# Fitting a helical minibinder to MscS

A phenylalanine on one helix of the target formed the hub of this binding site, with four side chains of the starting binder gathered around it. The target was the mechanosensitive ion channel protein MscS from Micrococcaceae, or possibly a single domain of it, and the binder was a 63-residue minibinder. All structures and outcomes described here came from computation, and none was measured in the lab.

Target sequence: MAFDDDKQLRELRRVLPLAHLTVGELWLKYFAIGGSAGQFEVEAYLFAAHTLPVLERDLVAQALNEHFMDLGVDVRIPYSAAVDPGGETGSGELGG

Starting binder: SPALRRRIAQQMAVIGLLQDKVRNGEATDFEIYELGKIIANFLRFLEEQPDPEEAAEIVRENA

Folding the sequences together gives this model.
Amino acid sequence: MAFDDDKQLRELRRVLPLAHLTVGELWLKYFAIGGSAGQFEVEAYLFAAHTLPVLERDLVAQALNEHFMDLGVDVRIPYSAAVDPGGETGSGELGG
Amino acid sequence: SPALRRRIAQQMAVIGLLQDKVRNGEATDFEIYELGKIIANFLRFLEEQPDPEEAAEIVRENA
């Protein structure tokens, strides 16, 4: 089930003002790292009017996290996998 | 492939719009920095495709 997307969006919306980015600027950062949703779809997601696939939501979070790193702001939005008890350390046992 | 075609077209459209902003003197430092990342990542994406001739053909169609 996708409870992660509600929690992830909630955190994203809580910290977004700290980024000092317009929605268009956030979308551009998201697009730059491989995001495939349009700006309208990302905006609808941010206003909780539409849901994005897990990969796209994680890319939005990643774009903001990278921006916070660049600013030196100690804020991190959790990725969808973060509900896994070992998510932050990663188990990594699936191969090589 | 339809998915590959859509992604390349989307990448090139955004690059073109940002290049127009740079040309018009309307691009911010933020946008110039992101444009550089977009171009670098787009070139890497093209290199990583399993069928680089298909990717090159699609790029020519959108040029």

That phenylalanine, target F31, was met by Q10, Q11 and V14 from the binder's first helix and I38 from its second. To one side, binder L18, F30 and E34 covered the stretch around target L28 and K29. To the other, binder R7, Q10 and N41 made hydrogen bonds to the target backbone where the helix gave way to a loop. Each trial mutated the template, meaning the best design up to that point.

Trial 1. F30H, I38M and N41F, made together on the second helix, gave a large predicted loss. In the template, F30 lay against target L21, E25, L28 and K29, I38 against target F31 and A32, and N41 hydrogen-bonded to the A32 backbone. The variant could not be placed reliably on the target, and this trial alone could not divide the blame.

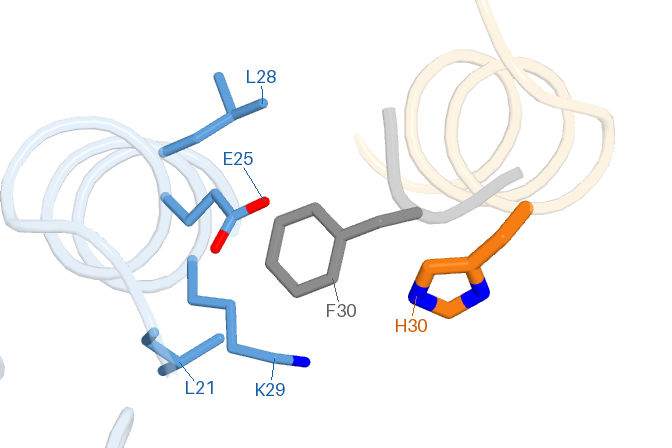
F30H overlaid on the template's pose near target L21, E25, L28 and K29, with the old side chain gray, the new one orange and target residues blue. Here and below, any dashes link polar atoms that lie close in one sampled model; the text counts only contacts that most of the models share.

Trial 2. E31D, on the binder's second helix, came out behind in the prediction. The glutamate had only grazed target L28, and aspartate kept its charge on a side chain one carbon shorter. No dependable pose emerged, and so faint a contact did not explain the loss.

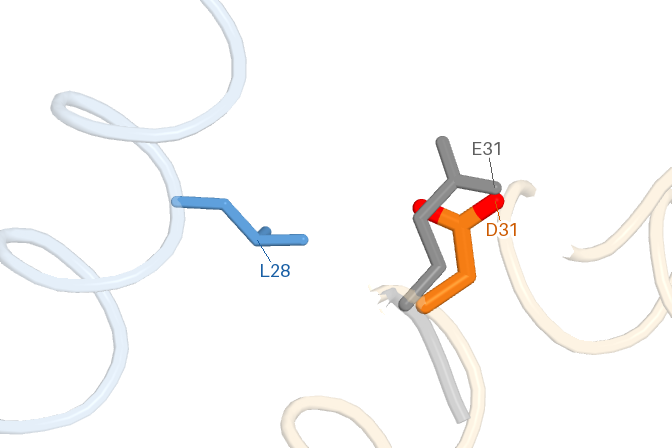
Binder mutation E31D beside target L28.

Trial 3. F30D was computed to be highly unfavorable. The binder's ring had rested on target L21, L28, E25 and K29, and without it the binding mode became uncertain. Aspartate offers little nonpolar surface to leucines, and its charge may also have been repelled by E25.

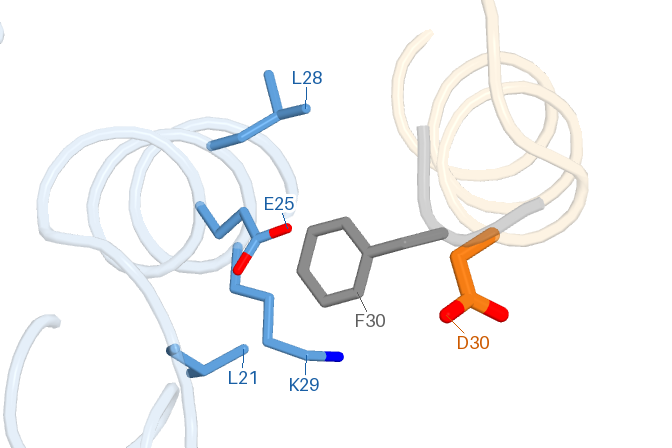
F30D overlaid on the template's pose, with target L21, E25, L28 and K29.

Trial 4. Q11H, F30A and I38F together fell far behind in the prediction. Alanine removed the ring at binder position 30, while the other mutations put rings at two positions that had touched target F31. Lost packing and crowding were both plausible, but there was no trustworthy pose to tell them apart.

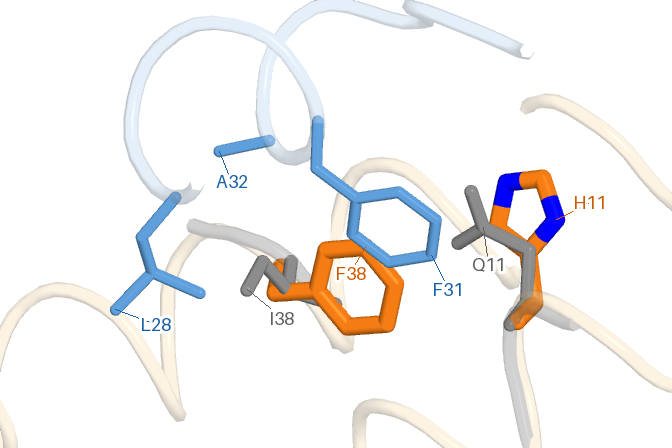
I38F and Q11H overlaid on the template's pose, with target L28, F31 and A32.

Trial 5. F30R brought a large predicted loss and left the binder's placement unresolved. Arginine is long enough to reach the patch the phenylalanine had covered, but its charged tip probably suited neither the target's leucines nor its K29.

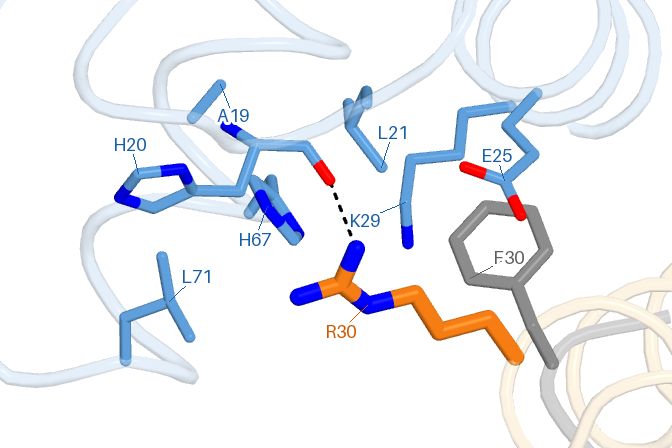
F30R with nearby target residues, including L21, E25 and K29.

Trial 6. With R7N on the first helix, the design came out far behind in the prediction. The arginine had hydrogen-bonded to the backbone of target G34, in the loop. Asparagine can donate such a bond too, but may have been too short to get there, although no reliable pose was available to check.

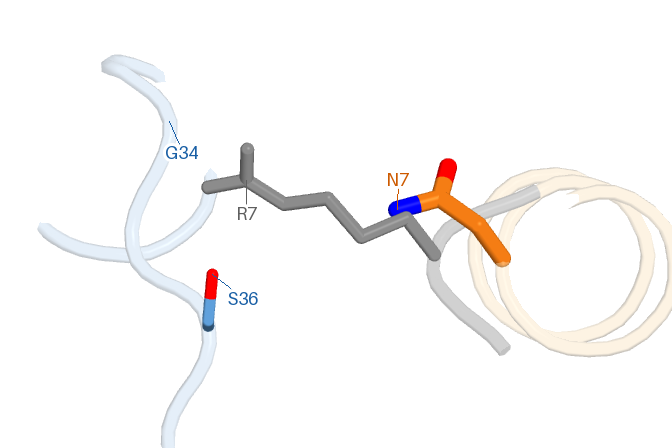
R7N near target G34 and S36.

Trial 7. The combination of F30D, E31V and I38A was computed to be strongly unfavorable, with no settled binding mode. F30D had already been very costly alone. Any further effect of trimming binder I38, which had leaned on target F31 and A32, or of replacing binder E31 could not be separated out.

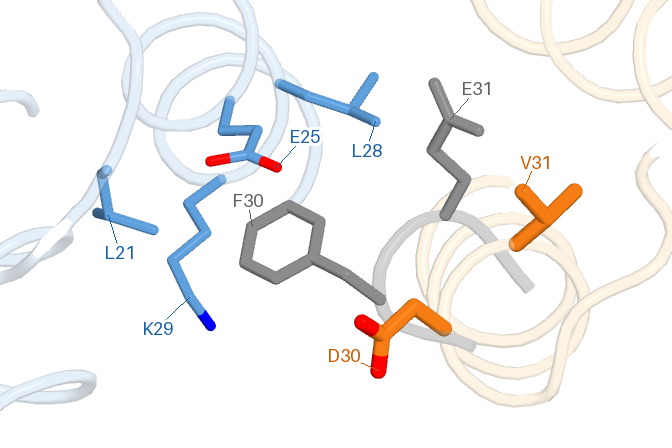
F30D and E31V overlaid on the template's pose, with target L21, E25, L28 and K29.

Trial 8. E34K, on the second helix, produced a large predicted loss. The glutamate had lain against target K29 and formed a salt bridge with it. The variant's pose was uncertain, but the reversal presumably added repulsion at a spot where binder K37 already sat close to that lysine.

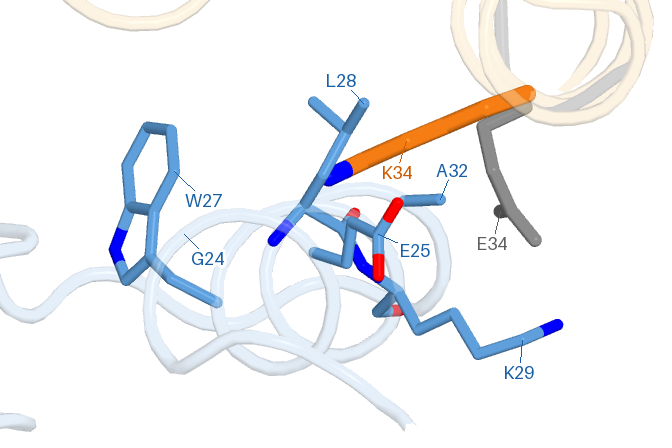
E34K overlaid on the template's pose, with target residues including E25, L28, K29 and A32.

Trial 9. F30H, this time alone, finished far behind in the prediction and yielded no credible pose. Histidine kept a flat ring, but a smaller and more polar one. The patch around target L21 and L28 apparently needed more than aromatic character.

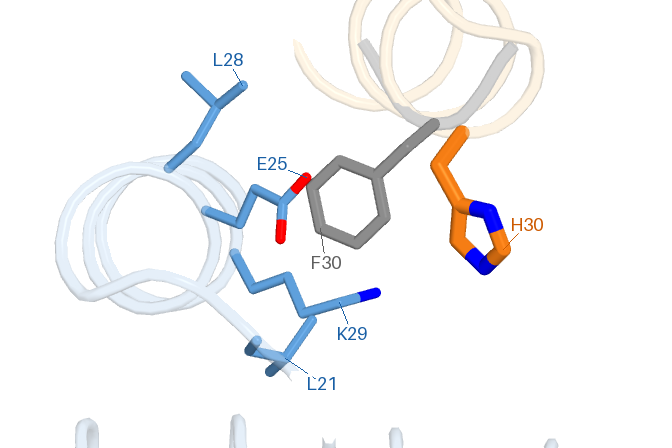
F30H among target L21, E25, L28 and K29.

Trial 10. L18K, on the first helix, was computed to be very unfavorable. Binder L18 had met target L28 in a simple leucine pairing. The lysine variant could not be positioned with confidence, plausibly because a charged group is costly to take out of water and press against hydrocarbon.

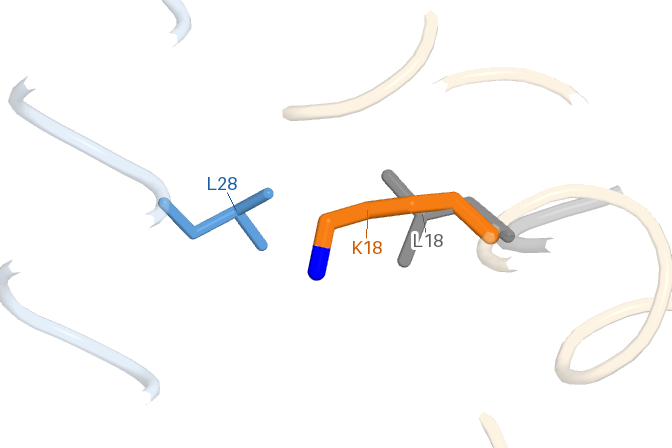
L18K overlaid on the template's pose beside target L28.

Trial 11. R7T led to a predicted loss, milder than that of R7N, again with the pose in doubt. Threonine is also short and uncharged, so both results suggested that arginine's reach or charge mattered for the bond to the backbone of target G34.

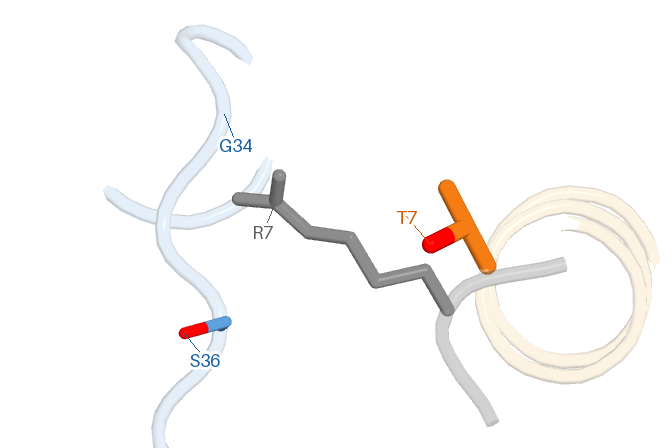
R7T near target G34 and S36.

Trial 12. F30L, E34A and N41R jointly came out behind in the prediction. They replaced the binder's ring, its salt bridge partner for target K29 and its hydrogen-bond partner for target A32, and no clear pose remained. The loss was smaller than in the other trials that changed F30, perhaps because leucine preserved some nonpolar packing, but F30L was never tested alone.

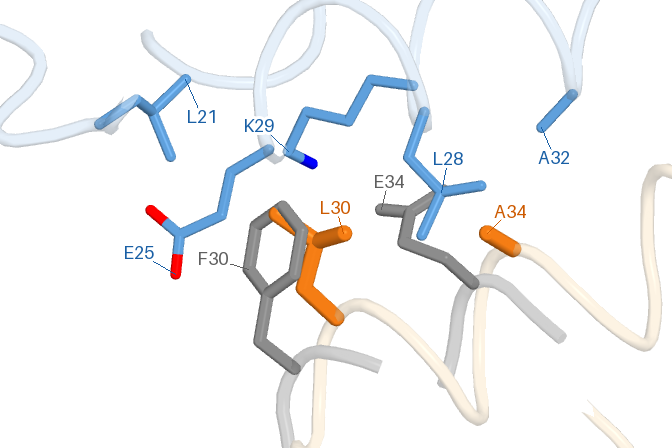
F30L and E34A with target L21, E25, L28, K29 and A32.

Trial 13. N41V was computed to be unfavorable, and the modelled complex was unreliable. Valine's side chain cannot make the hydrogen bond that asparagine had made to the backbone of target A32. Short and branched close to the main chain, it may have offered little packing in return.

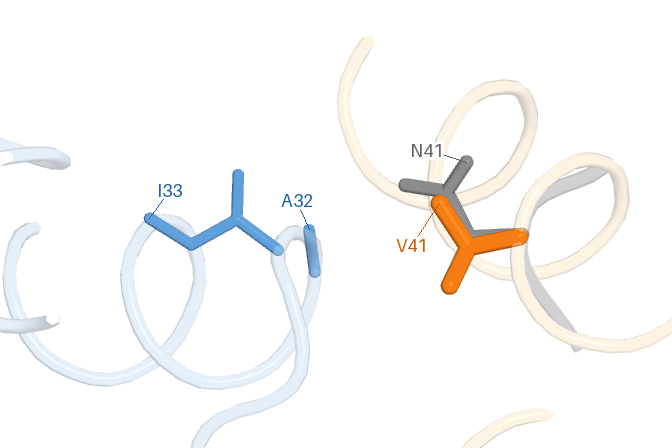
N41V beside target A32 and I33.

Trial 14. E34Q gave a predicted gain and entered the template. The salt bridge with target K29 disappeared, but glutamine still lay along that lysine and now touched target L28 as well. Elsewhere, binder R7 picked up contact with target S36. A neutral amide may be easier than a carboxylate to tuck beside a leucine. In this light, E34K probably suffered more from adding a positive charge than from breaking the salt bridge.

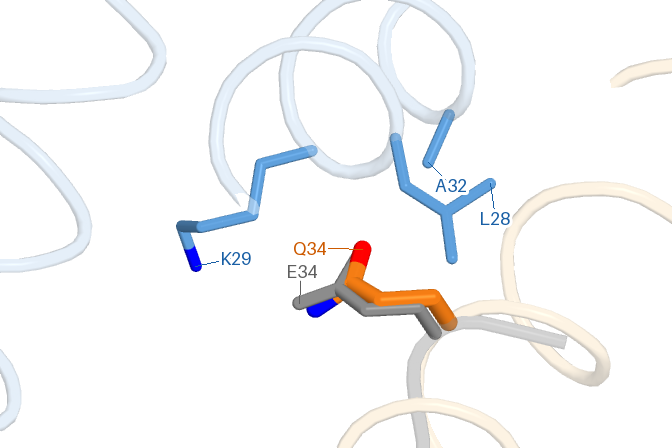
E34Q with target L28, K29 and A32.

Trial 15. N41L, added on top of E34Q, came out ahead in the prediction and was kept. The hydrogen bond to target A32 gave way to glancing contacts with target F31, A32, I33 and G34, while binder K37 settled against A32. Such light contacts explained the gain only in part. Leucine reaches farther than valine and favors helices more, which might account for their opposite outcomes, though they were tried on different templates.

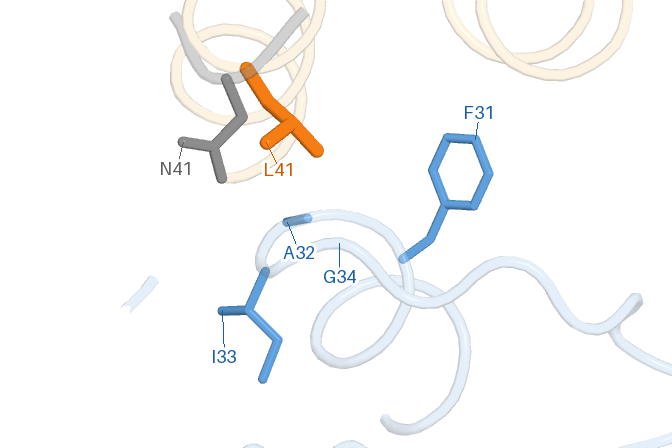
N41L with target F31, A32, I33 and G34.

Trial 16. Q34M caused a large predicted loss, so glutamine stayed. Methionine touched the same target residues, L28 and K29, and the differences lay elsewhere. Binder L18 came away from target L28. Binder R7 exchanged its hydrogen bond to the target G34 backbone for one to the F31 backbone, and rested on F31 and G34 instead of S36. The binder may have shifted to accommodate methionine, but the local contacts did not account for the loss.

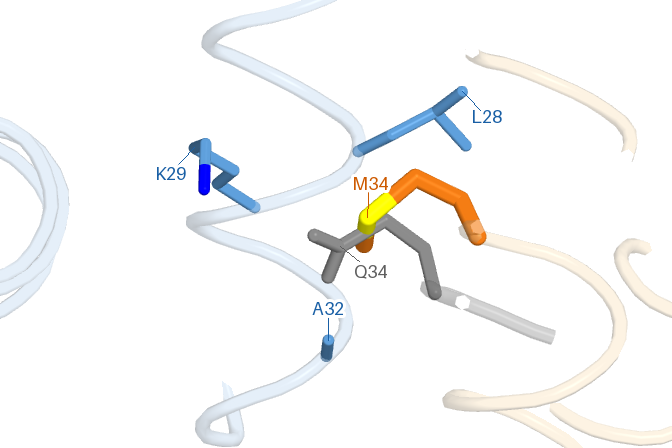
Q34M with target L28, K29 and A32.

Trial 17. Q11R, Y33D and N62L, one on each binder helix, were together computed to be favorable, and all were carried forward. Where Q11 had simply rested on target F31, R11 lay against F31 and G34 and hydrogen-bonded to the backbones of F31 and G35. Binder positions 33 and 62 had no lasting target contact before or after. Binder L41 closed in on target I33, and R7 gained a hydrogen bond to target S36 while losing its packing there and a bond to the G35 backbone. Binder K37 left target A32 and again neared K29. Arginine's fit with backbone carbonyls made Q11R a plausible contributor, but no variant isolated it.

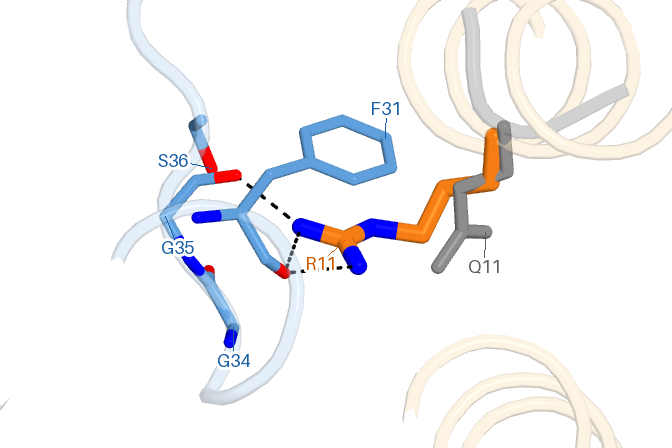
Q11R with target F31, G34, G35 and S36.

Trial 18. V14F, on the first helix, landed far behind in the prediction. Valine had sat directly against target F31, and the variant had no convincing pose. Two phenylalanines can stack well when there is room, but with binder Q10, R11 and I38 already surrounding F31, another ring probably did not fit.

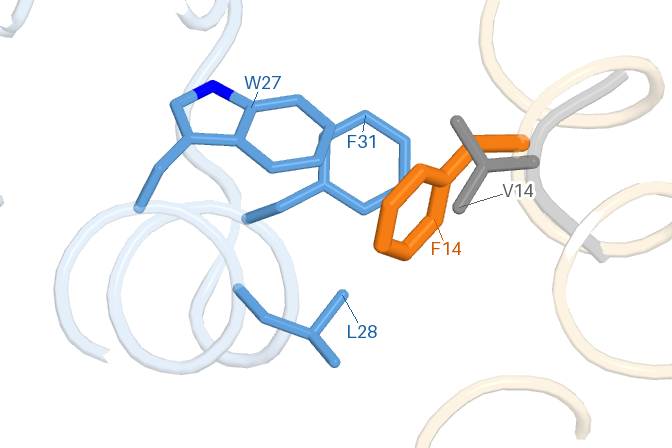
V14F overlaid on the template's pose, with target W27, L28 and F31.

The best design overall was the one from trial 17, carrying Q11R, Y33D, E34Q, N41L and N62L. It came out far ahead of the starting binder in the prediction, with a confidently modelled interface.

Final binder: SPALRRRIAQRMAVIGLLQDKVRNGEATDFEIDQLGKIIALFLRFLEEQPDPEEAAEIVRELA

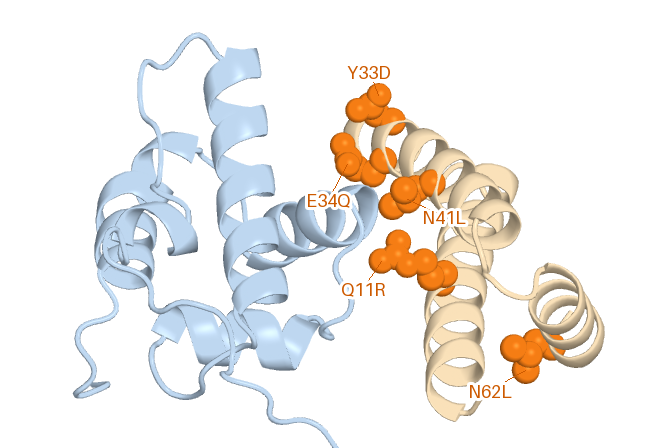
The whole final complex, with the target pale blue, the binder pale orange and the side chains that differ from the start as orange spheres.

Along the target helix, the predictions favored nonpolar side chains of well-matched size. Binder F30 covered target E25, L28 and K29, and every variant that replaced it lost ground. Binder L18 paired with target L28, and the compact V14 fitted against target F31. Binder I38 spanned target L28, F31 and A32, although it was only ever mutated in combination. At binder position 34, neutral glutamine was preferred to glutamate, lysine or methionine, and at position 41, leucine beside target I33 was preferred to asparagine.

At the target's G34 to S36 loop, the predictions favored long hydrogen-bond donors that could reach the backbone: binder R7, the unchanged Q10 and, as part of a triple mutation, R11. The changes they argued against were charged or polar residues at binder position 30, lysine at 18 or 34, methionine at 34, a bulky ring at 14, short side chains at 7, valine at 41 and, for unclear reasons, aspartate at 31.